Engineer: The target is a bacterial DUF4287 domain-containing protein.

Target sequence: MSFQAYLDNIQTKTGKTPTQFRSLAAGKGYADAKGLKPGIKAGEIIAWLKQDFDLGHGHAMAIVALLKGSKKEGDK

Starting binder: GLSALDRDELRVLRRLNIPDLRMMRRAMIALIRDEGPGMSPGTRREHKRFFRRLIRPAWRARVAANGVPDAEDQALEAVVDQ

This is the structural model for those sequences.
């Protein structure tokens, strides 16, 4: 299963696309095009994703990887 | 025991390709190492529990099934068990 397939599974469970998560994270002040904002901890983002979107731990970690620029849409 | 939610998460983790599973595993270790001291004890325990119950078993199953070298990655795990 590719990373994109994992993101597709997240979209199925939450109704939100990777682009929407990027926008929501930007609106919270967690991330921008360069990655996570200075002083922002990945653990804070994980807590937010689990609380507000009912994501599992692994799904939240995948979104953090997306926000950090470690992975992106379409990655194999 | 694993909850129904944890079993669903484990199923997804076991299907990830090896590079992505390794990346998520290493990211979780780094989170515990670098941010763990600033977490509440309960939050830190939750992250360690997720690693021990889901990430580590999924990874070790892949190592066993595919003969993937694991010695360097195992050394990184020490912080999870502290």
């Amino acid at each position: 299963m590719s990373f994109q397939a994992y993101l597709d599974n997240i979209q199925t469970k939450t109704g939100k696309t990777p682009t929407q998560f990027r926008s929501l994270a930007a609106g919270k002040g967690y991330a921008d095009a360069k990655g996570l904002k200075p002083g922002i901890k990945a653990g804070e983002i994980i807590a937010w994703l689990k609380q507000d979107f009912d994501l599992g731990h692994g799904h939240a970690m995948a979104i953090v990887a997306l926000l950090k620029g470690s992975k992106k849409e379409g990655d194999k | 025991g694993l909850s129904a939610l944890d079993r669903d998460e484990l199923r997804v983790l076991r299907r990830l390709n090896i590079p992505d599973l390794r990346m998520m595993r290493r990211a979780m270790i780094a989170l515990i190492r670098d941010e763990g001291p600033g977490m509440s004890p309960g939050t830190r325990r939750e992250h360690k529990r997720f690693f021990r119950r889901l990430i580590r078993p999924a990874w070790r199953a892949r190592v066993a099934a595919n003969g993937v070298p694991d010695a360097e990655d195992q050394a990184l795990e020490a912080v999870v068990d502290q």

Analyst: All structures and binding effects here are computed, not measured, and would need experiments to confirm them.

Engineer: What do L5M and E72G do to the starting binder?

Analyst: Predicted affinity rises sharply. In the binder's first helix, Leu5 has no steady contact, whereas Met5 lies against the target's Asp54, Leu55 and Gly56. Binder Asn17 also gains a hydrogen bond to the backbone of target Met1. Position 72, in the fourth helix, has no steady contact before or after. The flexible methionine may reach that target loop more easily, though this mutant cannot separate the two edits. Both carry forward into the running best.

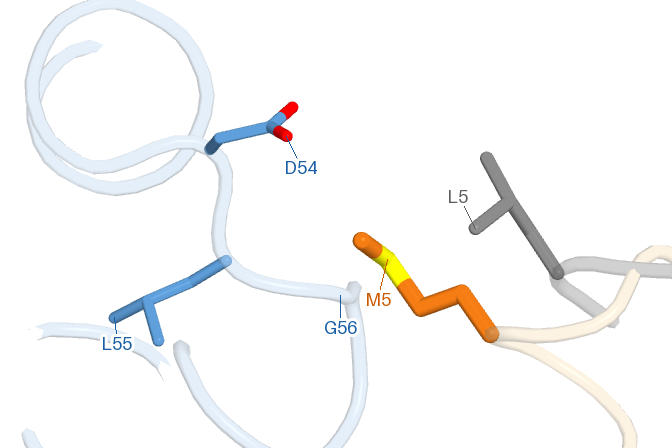
L5M beside target Asp54, Leu55 and Gly56, with the old side chain gray, the new one orange and target residues blue. Each close-up shows one of several predicted models, with close polar atoms joined by dashes; the discussion ignores those that don't recur across predictions.

Engineer: What about adding N17M and F50T?

Analyst: Predicted affinity falls steeply, and the binder sits differently. Its loop residue Asn17 hydrogen-bonds to the backbones of target Met1 and Lys76, while Met17 only grazes Ser70 and Lys71. In the third helix, Phe50 covers target His57 and Gly58, but the smaller threonine keeps only His57. Either loss could unsettle the pose, and neither edit is kept.

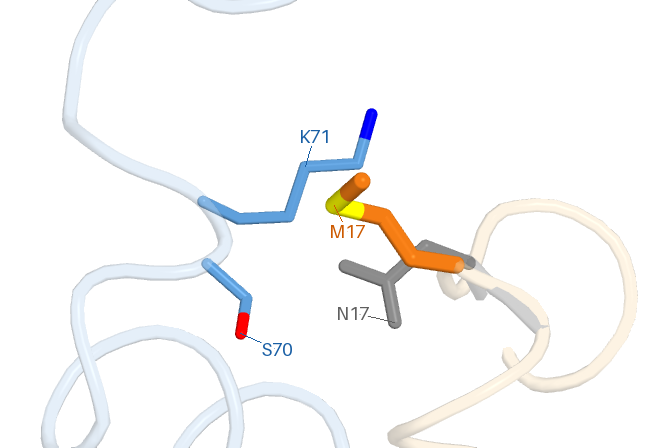
N17M near target Ser70 and Lys71, with the old binder laid onto the new pose.

Engineer: How does the mutant with R15Y and L16Y fare?

Analyst: It shows a large fall in predicted affinity. In the running best, Arg15 ends the first helix, resting on target Met1 and sharing a backbone hydrogen bond with it. Next door in the loop, Leu16 nestles against target Met1 and Tyr6. The mutant cannot be placed reliably, so crowding by two aromatic rings is only a guess.

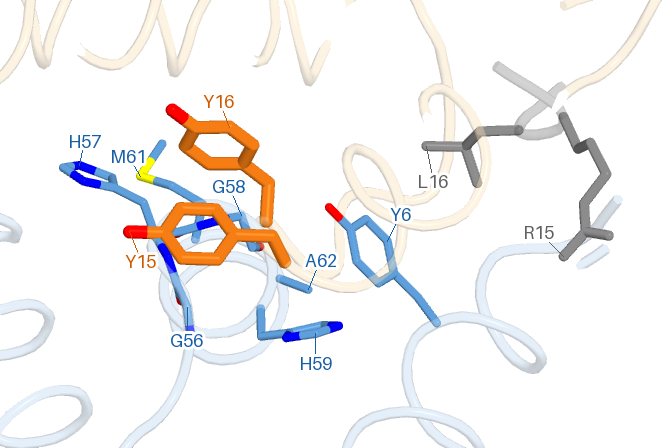
R15Y and L16Y laid onto the earlier pose, with target residues including Tyr6, Gly58 and Met61.

Engineer: And E9T on its own?

Analyst: Predicted affinity falls a long way. Glu9, in the binder's first helix, hydrogen-bonds to the backbone of target Gly56, His57 and Gly58, and also to His59. Thr9 merely brushes Gly58, and binder Met5, Leu16 and Asn17 lose contacts too. A target helix begins here, and the exposed backbone NH groups at a helix start generally suit a carboxylate. Short, neutral threonine probably cannot fill that role.

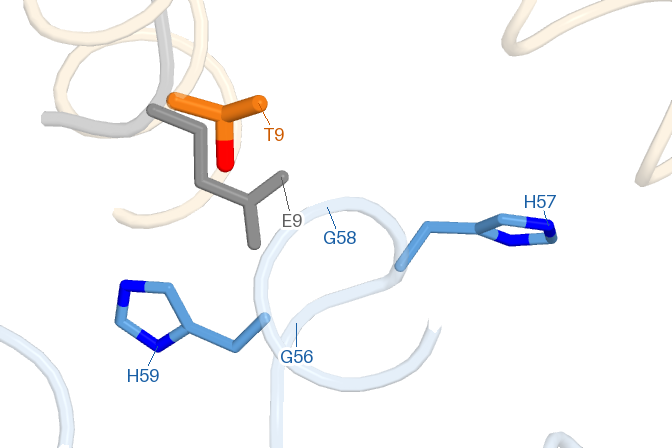
E9T beside target Gly56, His57, Gly58 and His59.

Engineer: What happens with D8N and F50I?

Analyst: They bring a steep fall in predicted affinity. Asp8, in the first helix, forms a salt bridge with target Lys13, while neutral Asn8 has no lasting contact. Ile50 reaches target His57 but gives up Gly58, as threonine does. Binder Met5, Glu9 and His47 also shed some packing. Both the lost charge and the lost ring are plausible causes.

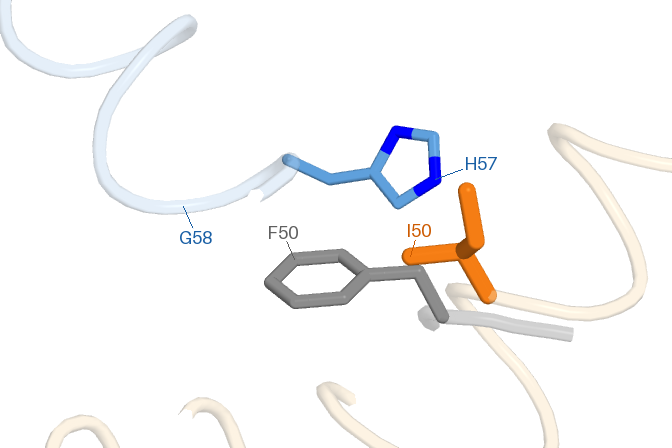
F50I beside target His57 and Gly58.

Engineer: How does M24Y compare with the running best?

Analyst: Predicted affinity falls. Met24, in the second helix, sits against target Tyr6 and Gly58. Tyrosine keeps Tyr6 and trades Gly58 for Met61 and Ala62, while binder Asn17 loses a hydrogen bond to target Met1. The ring finds partners, so the contacts give no clear explanation, but a pliable chain may fit this spot better.

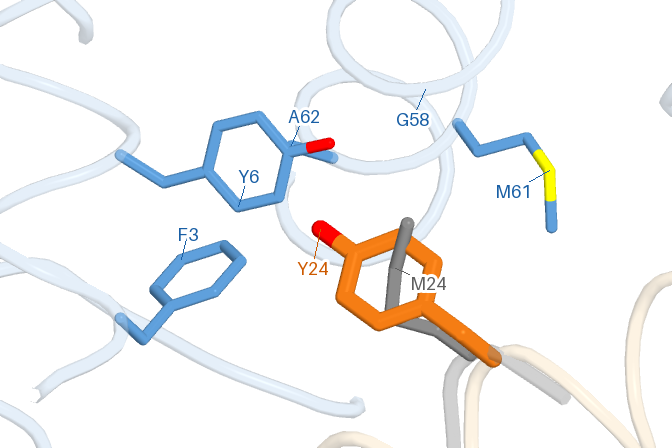
M24Y among target Phe3, Tyr6, Gly58, Met61 and Ala62.

Engineer: What does L16F do?

Analyst: It lowers predicted affinity. Binder Leu16 touches both Met1 and Tyr6 of the target, but phenylalanine holds only Tyr6, and binder Val12 also comes away from Met1. Since both side chains are hydrophobic, shape seems to matter at this loop position. Leucine stays.

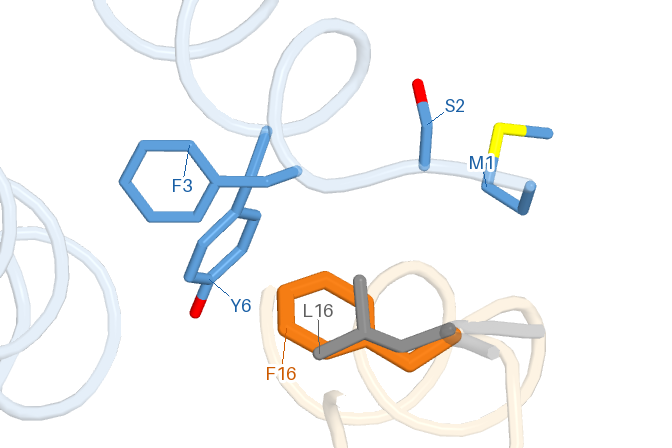
L16F beside target Met1, Ser2, Phe3 and Tyr6.

Engineer: Suppose the edits are E9Q and R15W.

Analyst: Then predicted affinity falls heavily, and no dependable bound structure emerges. Glutamine has the length of Glu9 but lacks the charge it presents to target Gly56 through His59. Tryptophan puts a broad ring where Arg15 meets target Met1. Their shares of the loss cannot be separated.

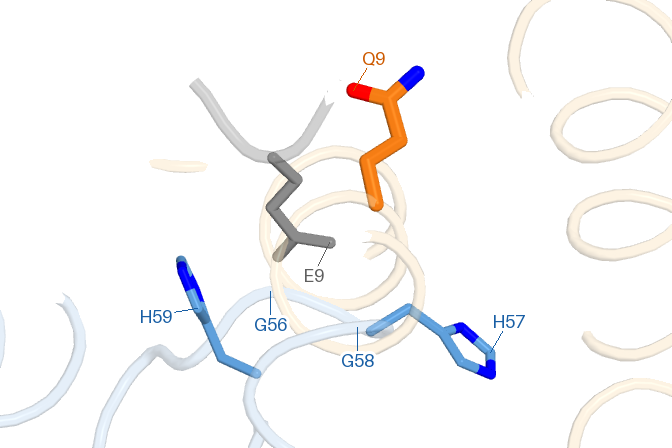
E9Q laid onto the earlier pose, beside target Gly56 through His59.

Engineer: What about L16I with E35S?

Analyst: Predicted affinity falls far below the running best. Glu35, in the binder's second helix, lies against target Lys41 and Ala42 and hydrogen-bonds to the backbone of Ala42 and Gly43. Serine may be too short for that, and isoleucine's earlier branch may fit poorly against target Met1 and Tyr6. Both ideas are tentative because the mutant's placement is uncertain.

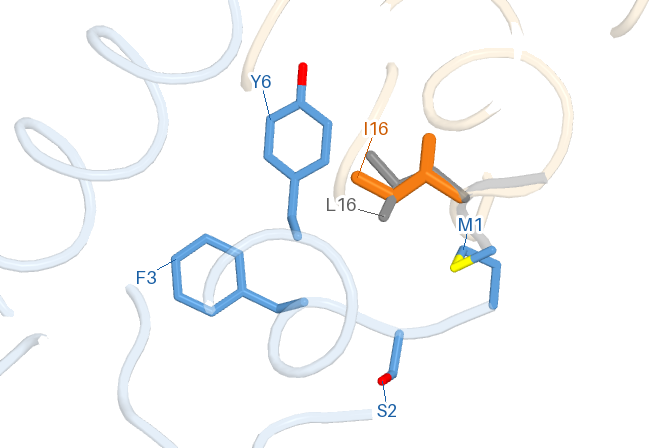
L16I beside target Met1, Ser2, Phe3 and Tyr6.

Engineer: And N17D together with H47A?

Analyst: The fall in predicted affinity is large. His47, in the binder's third helix, contacts target Ile46 and His57 and hydrogen-bonds to the latter, which alanine's methyl group cannot do. Asp17 replaces an amide that can donate hydrogen bonds with a charged acceptor, near the backbones of target Met1 and Lys76. Either might hurt, but there is no trustworthy pose to inspect.

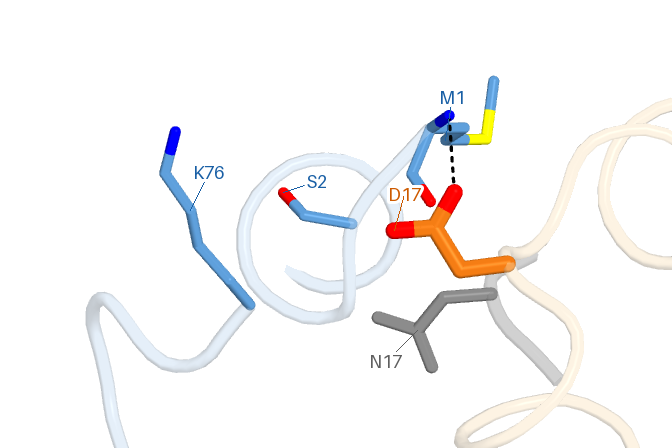
N17D near target Met1, Ser2 and Lys76.

Engineer: What comes of M5L and E9D?

Analyst: Predicted affinity rises. Asp9 keeps the carboxylate on a shorter arm. Its hydrogen bonds to the target backbone shift from Gly56, His57 and Gly58 to His57, Gly58 and His59, and the bond to the His59 side chain remains. Binder Asp20 gains a hydrogen bond to the backbone of target Phe3. The restored Leu5 only skims target Asp54 through Gly56, where methionine makes fuller contact. A neater fit of aspartate at the helix start is a reasonable inference, although neither edit is isolated. Both enter the running best.

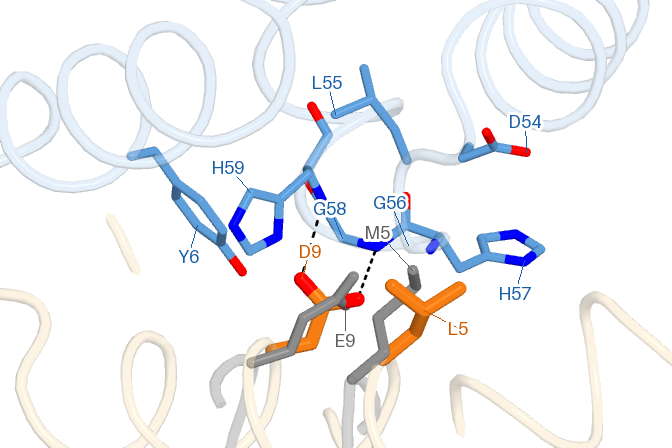
M5L and E9D beside target Tyr6 and Asp54 through His59.

Engineer: From there, what do R15L and F50H give?

Analyst: A sharp fall in predicted affinity, with the binding pose unresolved. Leucine shortens the side chain lying against target Met1. Histidine keeps a ring where Phe50 meets target His57 and Gly58, but a smaller, more polar one. Either could weaken the packing, so Arg15 and Phe50 stay.

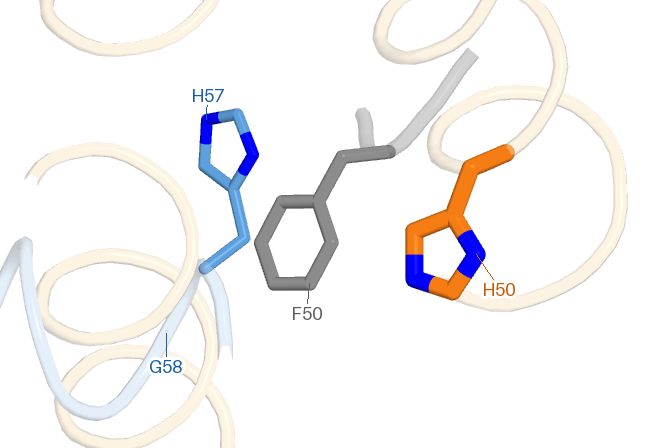
F50H laid onto the earlier pose, beside target His57 and Gly58.

Engineer: How does M23F fare?

Analyst: It raises predicted affinity. Met23, in the second helix, touches target Phe3, Ala65 and Lys71. Phe23 keeps Ala65 and Lys71 and exchanges Phe3 for Ser70. A rigid, flat ring may settle well against the alanine and the lysine's hydrocarbon stem, enough to outweigh a hydrogen bond that binder Asn17 loses to target Met1. This mutant becomes the running best.

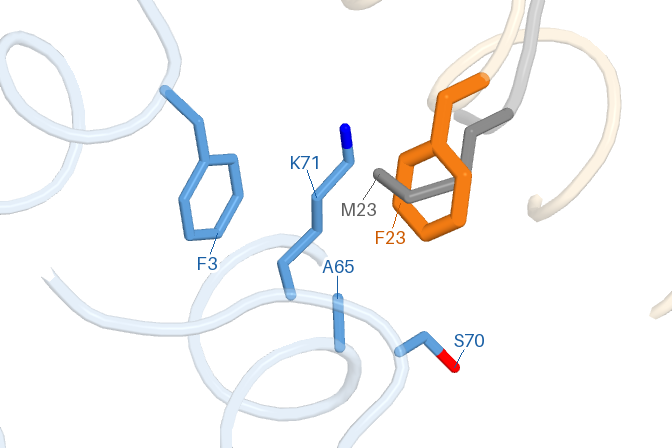
M23F among target Phe3, Ala65, Ser70 and Lys71.

Engineer: What is the effect of L16R?

Analyst: Predicted affinity falls steeply. Leu16 offers a compact hydrophobic surface to target Met1 and Tyr6, and arginine would bring a long, charged chain into that space. The mutant has no reliable pose, but the result agrees with L16F in suggesting a site that suits leucine specifically.

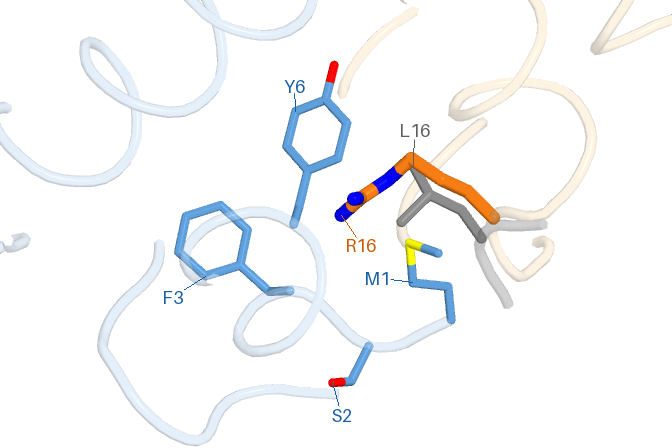
L16R beside target Met1, Ser2, Phe3 and Tyr6.

Engineer: What about D9H and N17L?

Analyst: That pair lowers predicted affinity greatly and leaves the bound arrangement in doubt. Histidine removes the carboxylate facing target His57 through His59. Binder Asn17 now holds target Met1 only backbone to backbone, a bond leucine could make in principle, so any harm from that edit might come through the loop's shape.

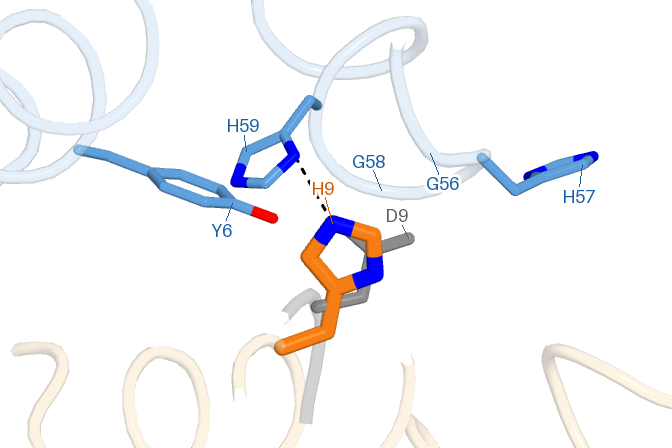
D9H beside target Tyr6 and Gly56 through His59.

Engineer: And D9N with N17D?

Analyst: Predicted affinity falls by a wide margin. Binder Asn9 has no steady hold on target Gly56 through His59, Asp17 loses the backbone link to target Met1, and binder Met28 leaves target His57. Side-chain sizes and net charge are essentially unchanged, which suggests that the location of the charge matters.

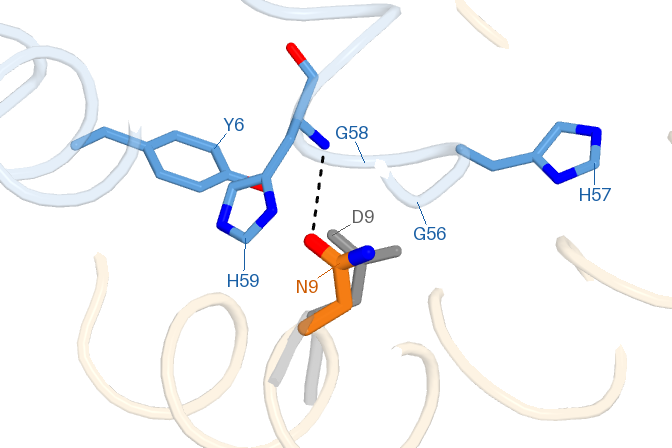
D9N beside target Tyr6 and Gly56 through His59.

Engineer: How do D9Y and M24W turn out?

Analyst: They produce a large fall in predicted affinity. Asp9 and Met24 both touch target Gly58 in the running best, with Met24 also meeting Tyr6, Met61 and Ala62. Two bulky rings could overfill that region while removing the carboxylate's hydrogen bonds, though the mutant's position is too uncertain to show it.

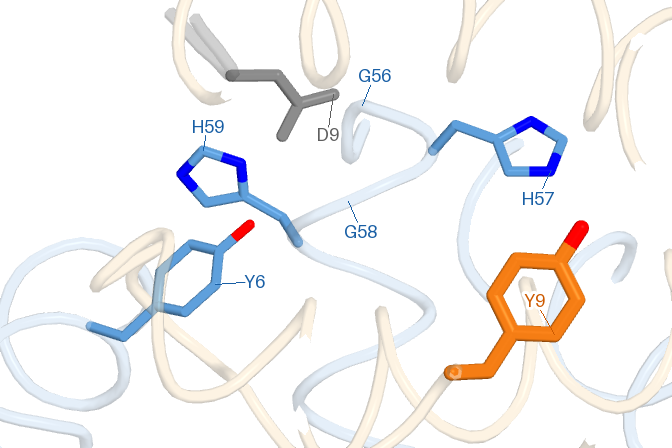
D9Y laid onto the earlier pose, beside target Tyr6 and Gly56 through His59.

Engineer: What happens when D9N is paired with M24Y?

Analyst: Predicted affinity falls sharply. Binder Asn9 hydrogen-bonds to target Tyr6 and the His59 backbone, but lacks aspartate's bonds to the His57 and Gly58 backbone and the His59 side chain. Tyr24 keeps methionine's partners and adds a hydrogen bond to the backbone of target Gly58. Binder Asp8 and Leu31 gain packing, while Met28 loses target His57. The new contacts apparently cannot make up for the missing carboxylate, and M24Y may contribute, since it is unfavorable alone in an earlier background.

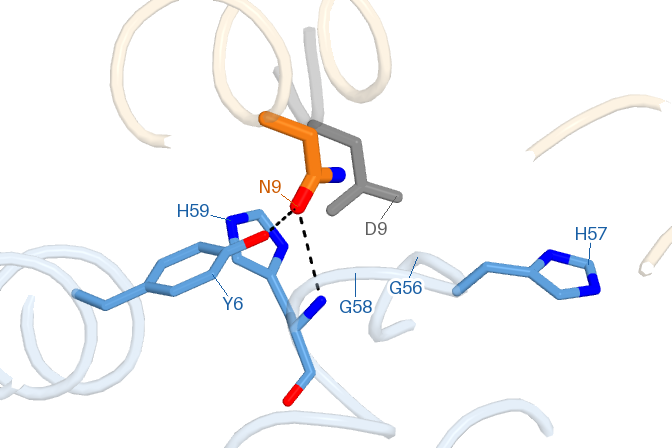
D9N with target Tyr6, Gly56, His57, Gly58 and His59.

Engineer: Which design is best overall?

Analyst: The one carrying E9D, M23F and E72G, with position 5 back to leucine. Its predicted affinity is far above that of the start, and its interface is modelled with confidence. The contacts do not explain what Gly72 contributes, if anything.

Final binder: GLSALDRDDLRVLRRLNIPDLRFMRRAMIALIRDEGPGMSPGTRREHKRFFRRLIRPAWRARVAANGVPDAGDQALEAVVDQ

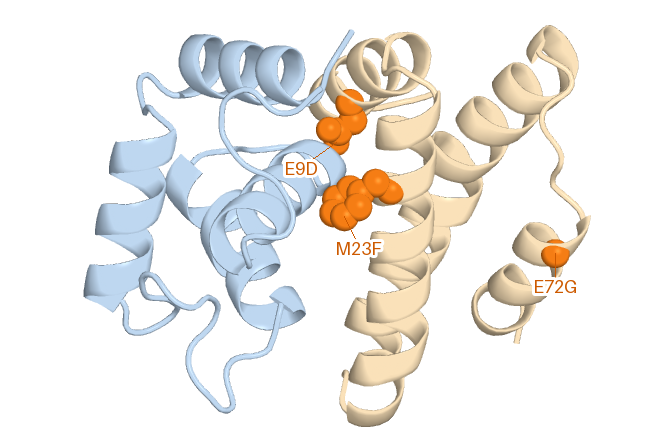
The final complex, with the target pale blue, the binder pale orange and side chains that differ from the start as orange spheres.

Engineer: So what does this target want from a binder?

Analyst: The predictions favor a carboxylate at binder position 9, facing the helix start at target His57 through His59. The best design uses aspartate, and every mutant without an acid there fares far worse. They also favor hydrophobic side chains of particular shapes: leucine at 16 against target Met1 and Tyr6, phenylalanine at 23 against Ala65, Ser70 and Lys71, and flexible methionine at 24 against Tyr6 and Gly58.

Other preferences rest on paired edits and are less certain. They point to keeping binder Arg15 and Asn17 along target Met1, His47 and Phe50 around target His57, Asp8 opposite target Lys13, and Glu35 at the backbone of target Ala42 and Gly43. The changes the predictions most clearly disfavor are removing the acid at 9, putting a ring or a positive charge at 16, and placing a bulky aromatic at 24.